The antibody Fv covered a largely helical face of an acyl carrier protein from Oxalobacteraceae, a stretch of hydrophobic side chains bordered by acidic residues and loops. The structures and binding effects described here were all inferred by computation, and none was observed in an experiment.

Target sequence: MQLANIKERIATCLEKNLDTDRQKLLSDTPFTDLDYDSLTMAEIIFMLEDEFNVKFDNVSSNDYPTNLTDLAKQIQQLLPSGAEVSTASTVPVGTMLQPGAQQC

Starting Fv: VH: QVQLVQSGAEVKKPGASVKVSCKASGYIIKNHPMHWVRQAPGQGLEWIGEFDPFFNEPNYNEKFKSKATMTVDTSTNTAYMELSSLRSEDTAVYYCASLFLMRDGSIYVYWGQGTLVTVSS VL: DIQMTQSPSSLSASVGDRVTITCSASSSVDRLYWYQQKPGKAPKLLIYDTTSLQSGVPSRFSGSGSGTDYTFTISSLQPEDIATYYCQQFESLPRTFGQGTKVEIK

Structure prediction before any mutation:
């Protein structure tokens, strides 16, 4: 999947679920300047794992994403090769998340 | 099962330093925010700071920024808080607390048993 | 810093009474937690995100509010509810606590 498509999907997800300006995200404003703390970042990680069907393994990494592009690059590295493109709205429609879990 | 075990009580003189340890078991300590809270005798709870596992850095309450130093040692699964230039008003019970955000949005907070630090001449 | 002001600072009520504690923030917050602390013990989380009961917490405890004004309620006070109760805002840094409310049984 192309990096630009991943960035747009993340931006849509975060705009919908957080009070964040899409253009600030797309301009790579550091997450700390958006007042995102570690709790917010954990929520974002859970949302994006569900959105992209990936699993972050960030226990031993020192390369935490600081902005949208860094986050999108990490997701791109976790996606299966062959970059199969699907709209998230069509594939996971029949899957119900718990109330209180954030959805893109 | 998650457990936090803190180091024992300390008696210090003004001007000394103390290092409180908080050993975690049942989980990997740096995967969850570690908070430090103090409570002076007969007083309320006061937030000192947190170690942010995502950005791998501490966030201090400004009141404590020159007093406290928080670190995490992943090899021993232990958090530390060092208090410098101790004064009598630093006499308190110091707690560590680990905050867990679950995938369903629920929150759990696990507390250490507390460490009494007494500062007296 | 967001200041959290609890009211009252202490109260005494009979078993079965409805108890209400308020917490006012100096500016708007979205994440408010309520803790119970018994003498000599670490605090225990009762309510997270304003209204959500922690697992194993009795249904007589509830939280409500939005913006700057929050309420914690014990619908029918029990002897084991003797404790000090704290609100904490968990939306912004620093994570400020209220001063606490000591609840006693008369």
């Amino acid at each position: 999947m192309q990096l630009a498509n991943i960035k747009e999907r993340i931006a849509t997800c975060l705009e919908k679920n957080l009070d964040t300006d899409r253009q600030k995200l797309l301009s790579d404003t550091p997450f700390t300047d958006l007042d995102y703390d570690s709790l917010t970042m954990a929520e974002i990680i859970f949302m994006l794992e569900d959105e992209f069907n990936v699993k972050f393994d960030n226990v031993s990494s020192n390369d935490y994403p600081t902005n949208l592009t860094d986050l999108a690059k990490q997701i791109q590295q976790l996606l299966p090769s062959g970059a199969e493109v699907s709209t998230a709205s069509t594939v996971p429609v029949g899957t119900m998340l718990q109330p209180g879990a954030q959805q893109c | 099962q998650v457990q936090l075990v803190q180091s024992g009580a300390e008696v210090k003189k003004p001007g000394a330093s103390v290092k409180v340890s908080c050993k975690a078991s049942g989980y990997i300590i740096k995967n969850h925010p570690m908070h430090w809270v103090r409570q002076a005798p007969g007083q309320g709870l006061e937030w000192i700071g947190e170690f942010d596992p995502f950005f791998n850095e501490p966030n201090y309450n400004e009141k404590f920024k020159s007093k406290a130093t928080m670190t995490v040692d992943t090899s021993t699964n232990t958090a530390y808080m060092e208090l410098s230039s101790l004064r009598s008003e630093d006499t308190a019970v110091y707690y560590c607390a680990s905050l867990f955000l679950m995938r369903d949005g629920s929150i759990y907070v696990y507390w250490g048993q507390g460490t009494l630090v007494t500062v007296s001449s | 810093d967001i200041q959290m002001t609890q009211s009252p600072s202490s109260l005494s009520a009979s078993v079965g009474d409805r108890v209400t504690i308020t917490c006012s923030a100096s500016s708007s917050v979205d994440r408010l937690y309520w803790y119970q602390q018994k003498p000599g013990k670490a605090p225990k989380l009762l309510i997270y995100d304003t209204t959500s009961l922690q697992s194993g917490v009795p249904s007589r405890f509830s939280g409500s509010g939005s913006g700057t004004d929050y309420t914690f309620t014990i619908s029918s006070l029990q002897p084991e509810d003797i404790a000090t109760y704290y609100c904490q805002q968990f939306e912004s840094l620093p994570r400020t606590f209220g001063q606490g409310t000591k609840v006693e049984i008369k």

Numbering runs sequentially along each chain rather than following an antibody scheme. At the outset, heavy-chain CDR-H2 lay against target F31, S38, M41 and Y64, while CDR-H3 covered the helix from L39 to D50. The light chain met target D37, L39 and E43. Each step was compared with the reference, the best design up to that point.

The first step combined heavy-chain L101I + light-chain R31N. The CDR-H3 leucine had rested on target L39, A42, E43 and F46, and the CDR-L1 arginine had touched L39 and formed a salt bridge with E43. The result was a large predicted loss, with no reliable binding geometry. Isoleucine's earlier branching may have fitted the helix poorly, and asparagine cannot form the salt bridge, but their effects were not separated.

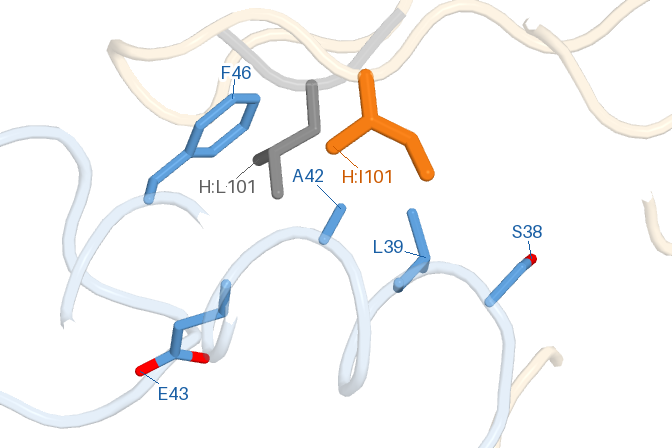
Heavy-chain L101I is shown by target L39, A42, E43 and F46, with the old side chain gray, the new one orange and the target's residues blue. In every panel, a dashed line is a polar contact in that particular model; only those that persist from model to model count as bonds in the text.

Next came heavy-chain K30Y + N56R. The CDR-H1 lysine had grazed target V59, S61 and Y64, while the CDR-H2 asparagine had no consistent partner. The pair was expected to enhance affinity and became the reference. The tyrosine only brushed target Y64, but the arginine lay against it and formed a hydrogen bond, as heavy-chain F54 lost contact with it. Arginine's reach and flat guanidinium group may have suited that aromatic ring, though the credit belongs to the pair.

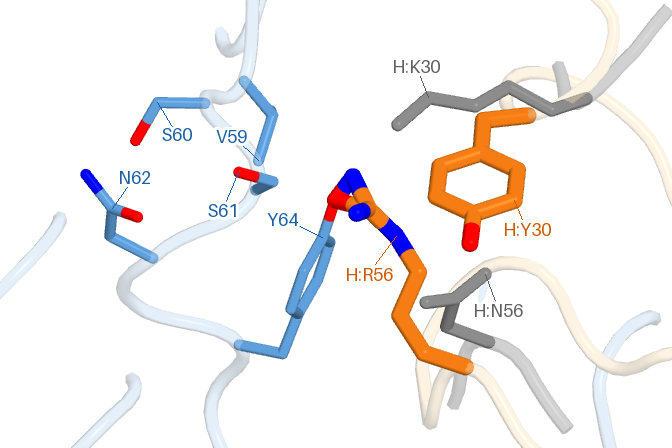
Heavy-chain K30Y + N56R is shown with target V59, S61 and Y64.

Light-chain Y33V + F90V replaced two aromatics beside target L39, which the tyrosine had skimmed and the phenylalanine had pressed against. This was expected to hurt. Neither valine kept a steady contact, and light-chain R31 also left the leucine. The shorter side chains probably left this hydrophobic spot less well covered.

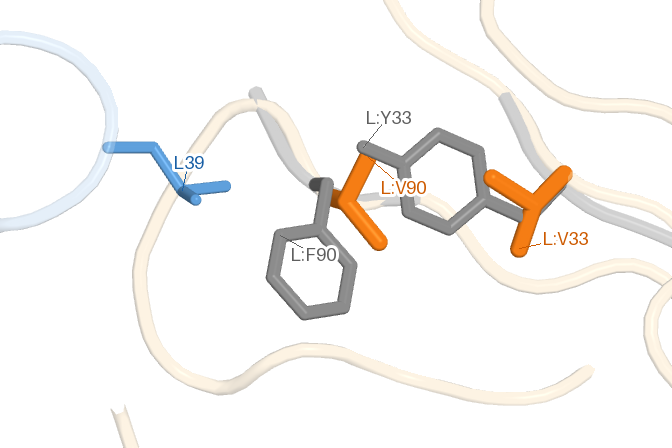
Light-chain Y33V + F90V is shown beside target L39.

In heavy-chain E57H + light-chain R95K, the glutamate had been marginally touching target T32, and the CDR-L3 arginine had been paired with target D37. The variant ranked better and took over as the reference. The lysine kept the salt bridge and also nestled against D37, while the histidine found no regular partner. Heavy-chain E50 gained hydrogen bonds to target S38. Removing a negative charge near an acidic target may have helped, as may the lysine's fit.

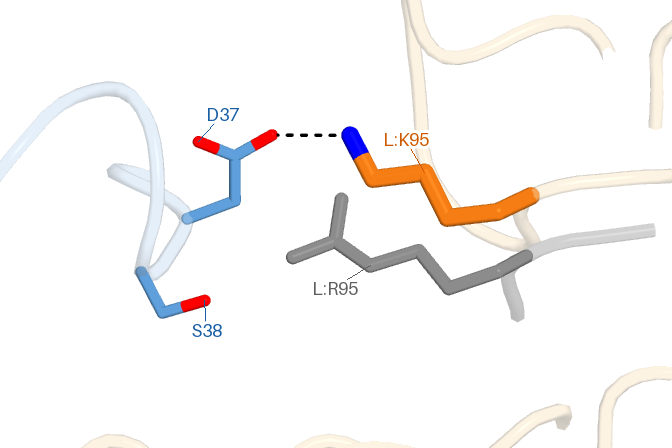
Light-chain R95K is shown with target D37 and S38.

Heavy-chain N59D altered a CDR-H2 residue in faint contact with target Y36, D37 and S38. A predicted loss followed. The aspartate held no steady contact, and since it is nearly the same shape as asparagine, repulsion from target D37 was a plausible cause.

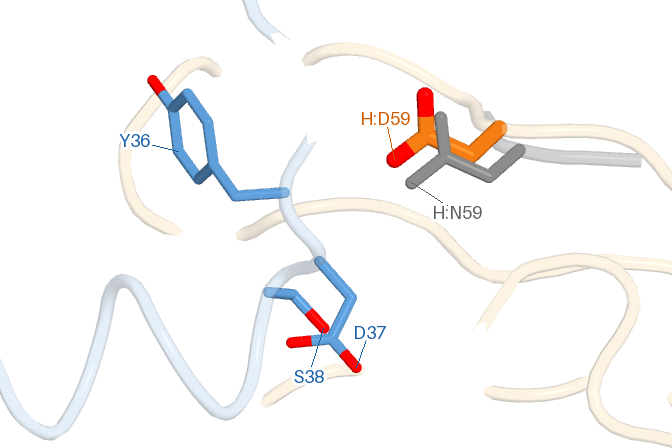
Heavy-chain N59D is shown near target Y36, D37 and S38.

Heavy-chain L101N + R103T changed both the leucine on the target helix and an arginine that leaned on target F46 and formed salt bridges with E49 and D50. The substitutions were expected to reduce affinity sharply, and the complex could not be placed with confidence. Putting a polar amide on a hydrophobic patch while removing the acids' positive partner probably undermined the CDR-H3 contact.

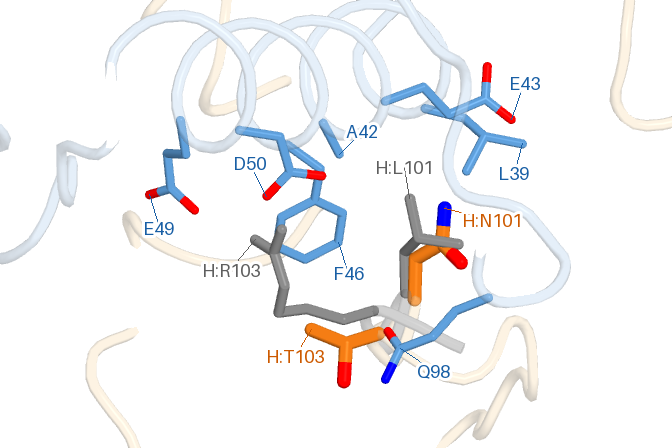
Heavy-chain L101N + R103T, overlaid on the earlier pose, is shown with target L39, F46, E49 and D50.

Light-chain R31K revisited the arginine that touched target L39 and paired with E43. Predicted binding was essentially unchanged, and the arginine stayed. The lysine maintained neither contact, which suggested that this salt bridge mattered little, at least while a positive charge remained nearby.

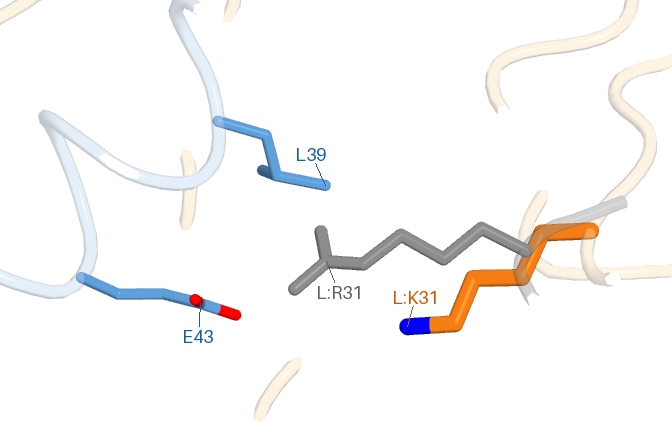
Light-chain R31K is shown beside target L39 and E43.

Heavy-chain N59S + light-chain Y33L involved two glancing contacts, the asparagine's with target Y36, D37 and S38 and the tyrosine's with L39. The design ranked worse. Neither replacement engaged the target consistently. The original residues may have supported the interface indirectly, but such light contacts did not explain the loss well.

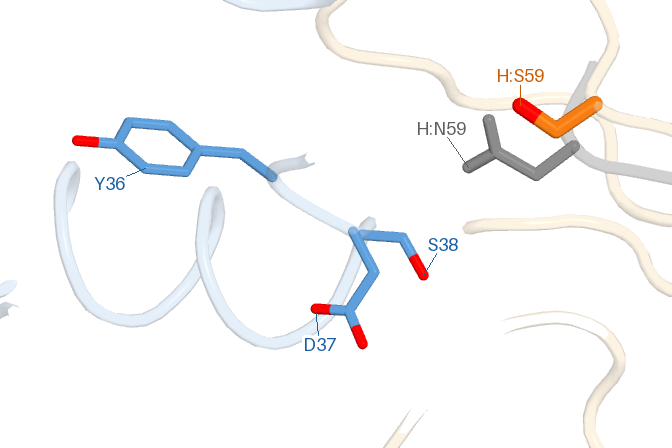
Heavy-chain N59S is shown with target Y36, D37 and S38.

Heavy-chain P33I replaced a CDR-H1 proline that sat on target S38. This substitution brought a large predicted gain and gave a new reference. The isoleucine still sat on S38, but nearby CDR-H2 changed its contacts. Heavy-chain F55 reached target I45, which heavy-chain F54 released, and heavy-chain H57 met target Y36 and hydrogen-bonded to the L34 backbone. A larger aliphatic side chain, free of proline's backbone constraint, may have let the neighboring loop settle more favorably.

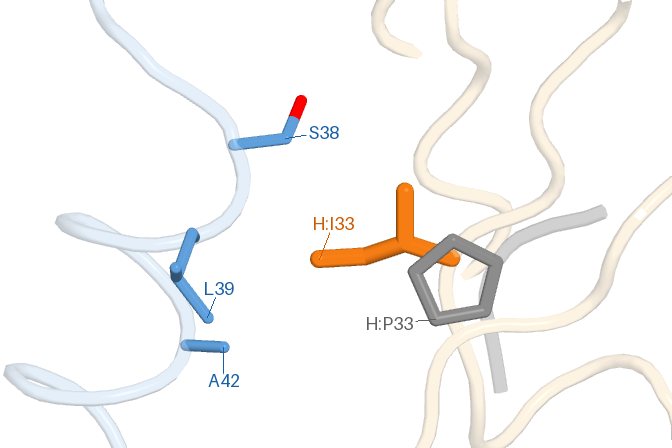
Heavy-chain P33I is shown against target S38, L39 and A42.

Heavy-chain R56Y + H57D followed. The arginine had been lying on target Y64, and the histidine had been touching T32 and Y36 and bonding to the L34 backbone. The pair was expected to hurt badly, and no dependable pose emerged. Besides disturbing those contacts, the substitutions made CDR-H2 more negative, a likely liability against this acidic surface.

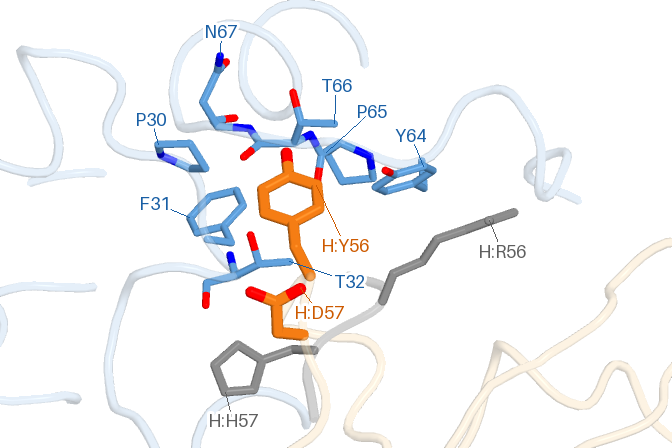
Heavy-chain R56Y + H57D, superposed on the earlier pose, is shown with target F31, T32, Y64 and P65.

In CDR-H3, heavy-chain M102Y + S106R changed a methionine that just reached target F46 and a serine without steady contacts. The ranking hardly moved, and the reference stood. The tyrosine likewise only grazed F46 and the arginine found no partner, although heavy-chain I107 picked up target L39. Both substituted positions appeared peripheral.

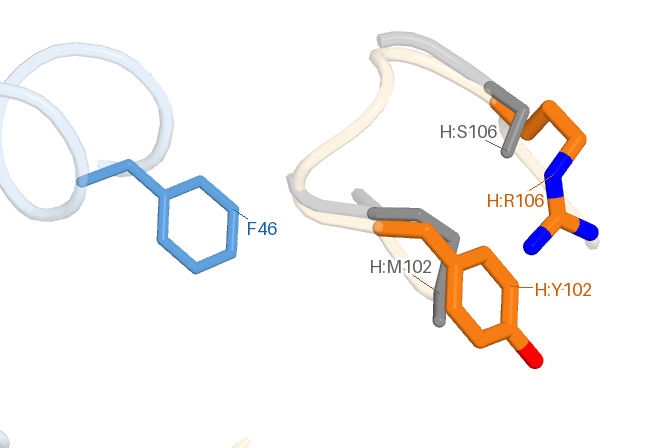
Heavy-chain M102Y + S106R is shown with target F46.

Heavy-chain N59I + light-chain K95I removed the asparagine's hydrogen bond, by then established, to the target Y36 backbone, along with the lysine's salt bridge to D37. The predicted effect was neutral, and neither substitution was kept. The heavy-chain isoleucine packed against target Y36, which heavy-chain D52 also engaged, while the light-chain isoleucine had no stable contact. The new contacts may have offset the lost polar ones.

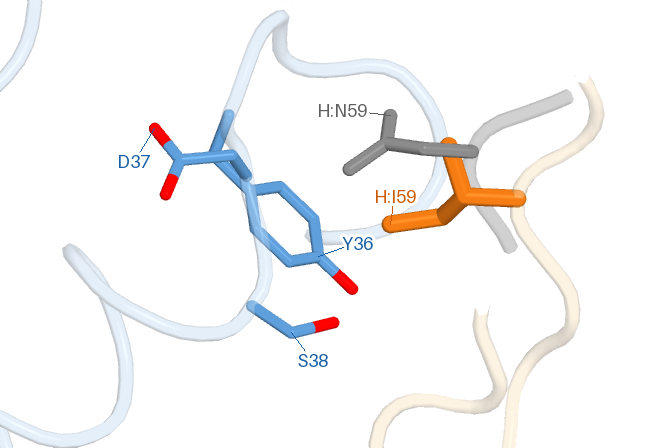
Heavy-chain N59I is shown beside target Y36, D37 and S38.

Heavy-chain Y30V + I33H acted on CDR-H1, where the tyrosine now rested on target S61 and the isoleucine on S38. This variant ranked far worse. The valine lost steady contact, while the histidine hydrogen-bonded to target S38 and touched L39. However, the Fv shifted, and heavy-chain E50 lost its packing and backbone hydrogen bond with target S38. The polar ring may have fitted poorly there, though the valine could have contributed.

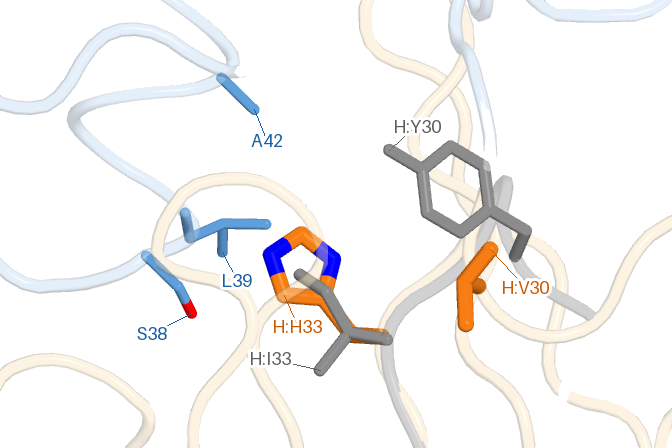
Heavy-chain Y30V + I33H is shown with target S38, L39 and A42, the old binder overlaid on the new pose.

Heavy-chain M102Y was then tried alone, on the methionine at the fringe of target F46. It was expected neither to help nor to hurt and was not retained. The ring again barely reached F46, and heavy-chain I107 again met target L39, so that extra contact apparently added little.

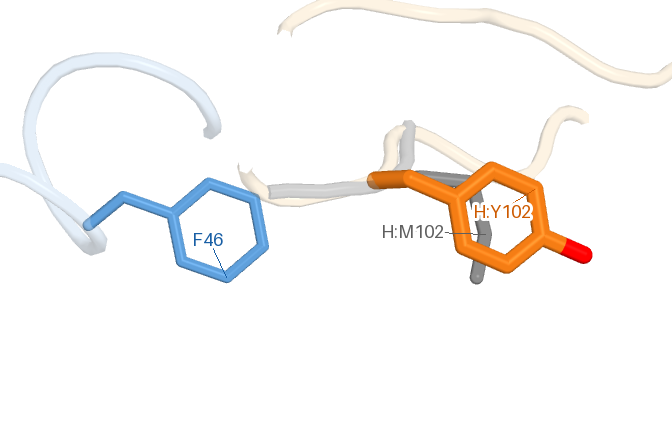
Heavy-chain M102Y is shown next to target F46.

Heavy-chain F54A + F55M exchanged two CDR-H2 rings. The former had contacted target F56 and P65, and the latter had nestled among target F31, M41, I45, P65 and L71. The predicted loss was large. The Fv moved, bringing the alanine against target D37, S38, M41 and Y64, and the methionine onto T32, D35 and D37. The rings had probably anchored the loop in a hydrophobic patch, and these more polar surroundings were a poor substitute.

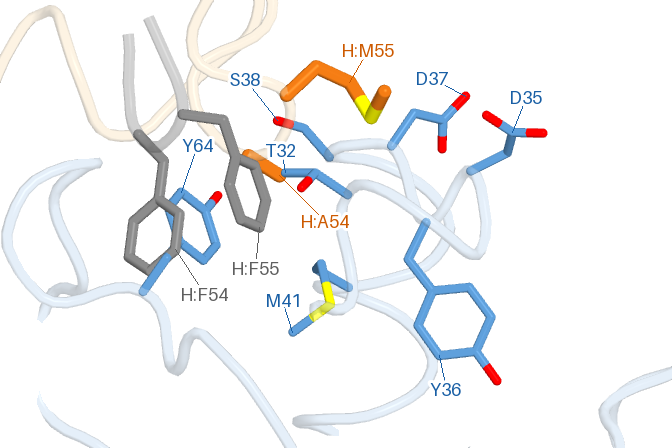
Heavy-chain F54A + F55M is shown with target T32, D37, S38, M41 and Y64, the old binder superposed on the new pose.

The best design overall carried heavy-chain K30Y + P33I + N56R + E57H and light-chain R95K. It ranked far better than the starting Fv, and its modelled interface was moderately confident.

Final Fv: VH: QVQLVQSGAEVKKPGASVKVSCKASGYIIYNHIMHWVRQAPGQGLEWIGEFDPFFRHPNYNEKFKSKATMTVDTSTNTAYMELSSLRSEDTAVYYCASLFLMRDGSIYVYWGQGTLVTVSS VL: DIQMTQSPSSLSASVGDRVTITCSASSSVDRLYWYQQKPGKAPKLLIYDTTSLQSGVPSRFSGSGSGTDYTFTISSLQPEDIATYYCQQFESLPKTFGQGTKVEIK

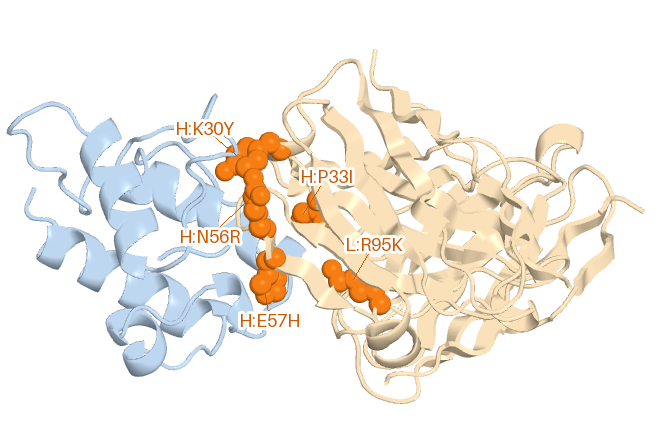
The whole final complex is shown with the target pale blue, the binder pale orange and the side chains that differ from the start as orange spheres.

The predictions favored two hydrophobic anchors: heavy-chain F54 and F55 in the patch around target M41, I45 and P65, and heavy-chain L101 on target L39, A42 and F46, with light-chain aromatics beside L39. Over target S38 they preferred isoleucine at heavy-chain 33, the only gain traced to a single substitution. Around these anchors they favored heavy-chain R103 facing target E49 and D50, heavy-chain R56 on target Y64, and heavy-chain H57 by target L34 and Y36, although each was tested only in a pair. Positive side chains at light-chain 31 and 95 suited target E43 and D37, but those salt bridges seemed replaceable. The predictions argued against adding acids to CDR-H2, shrinking the interface aromatics, and putting polar side chains at heavy-chain 33 or 101.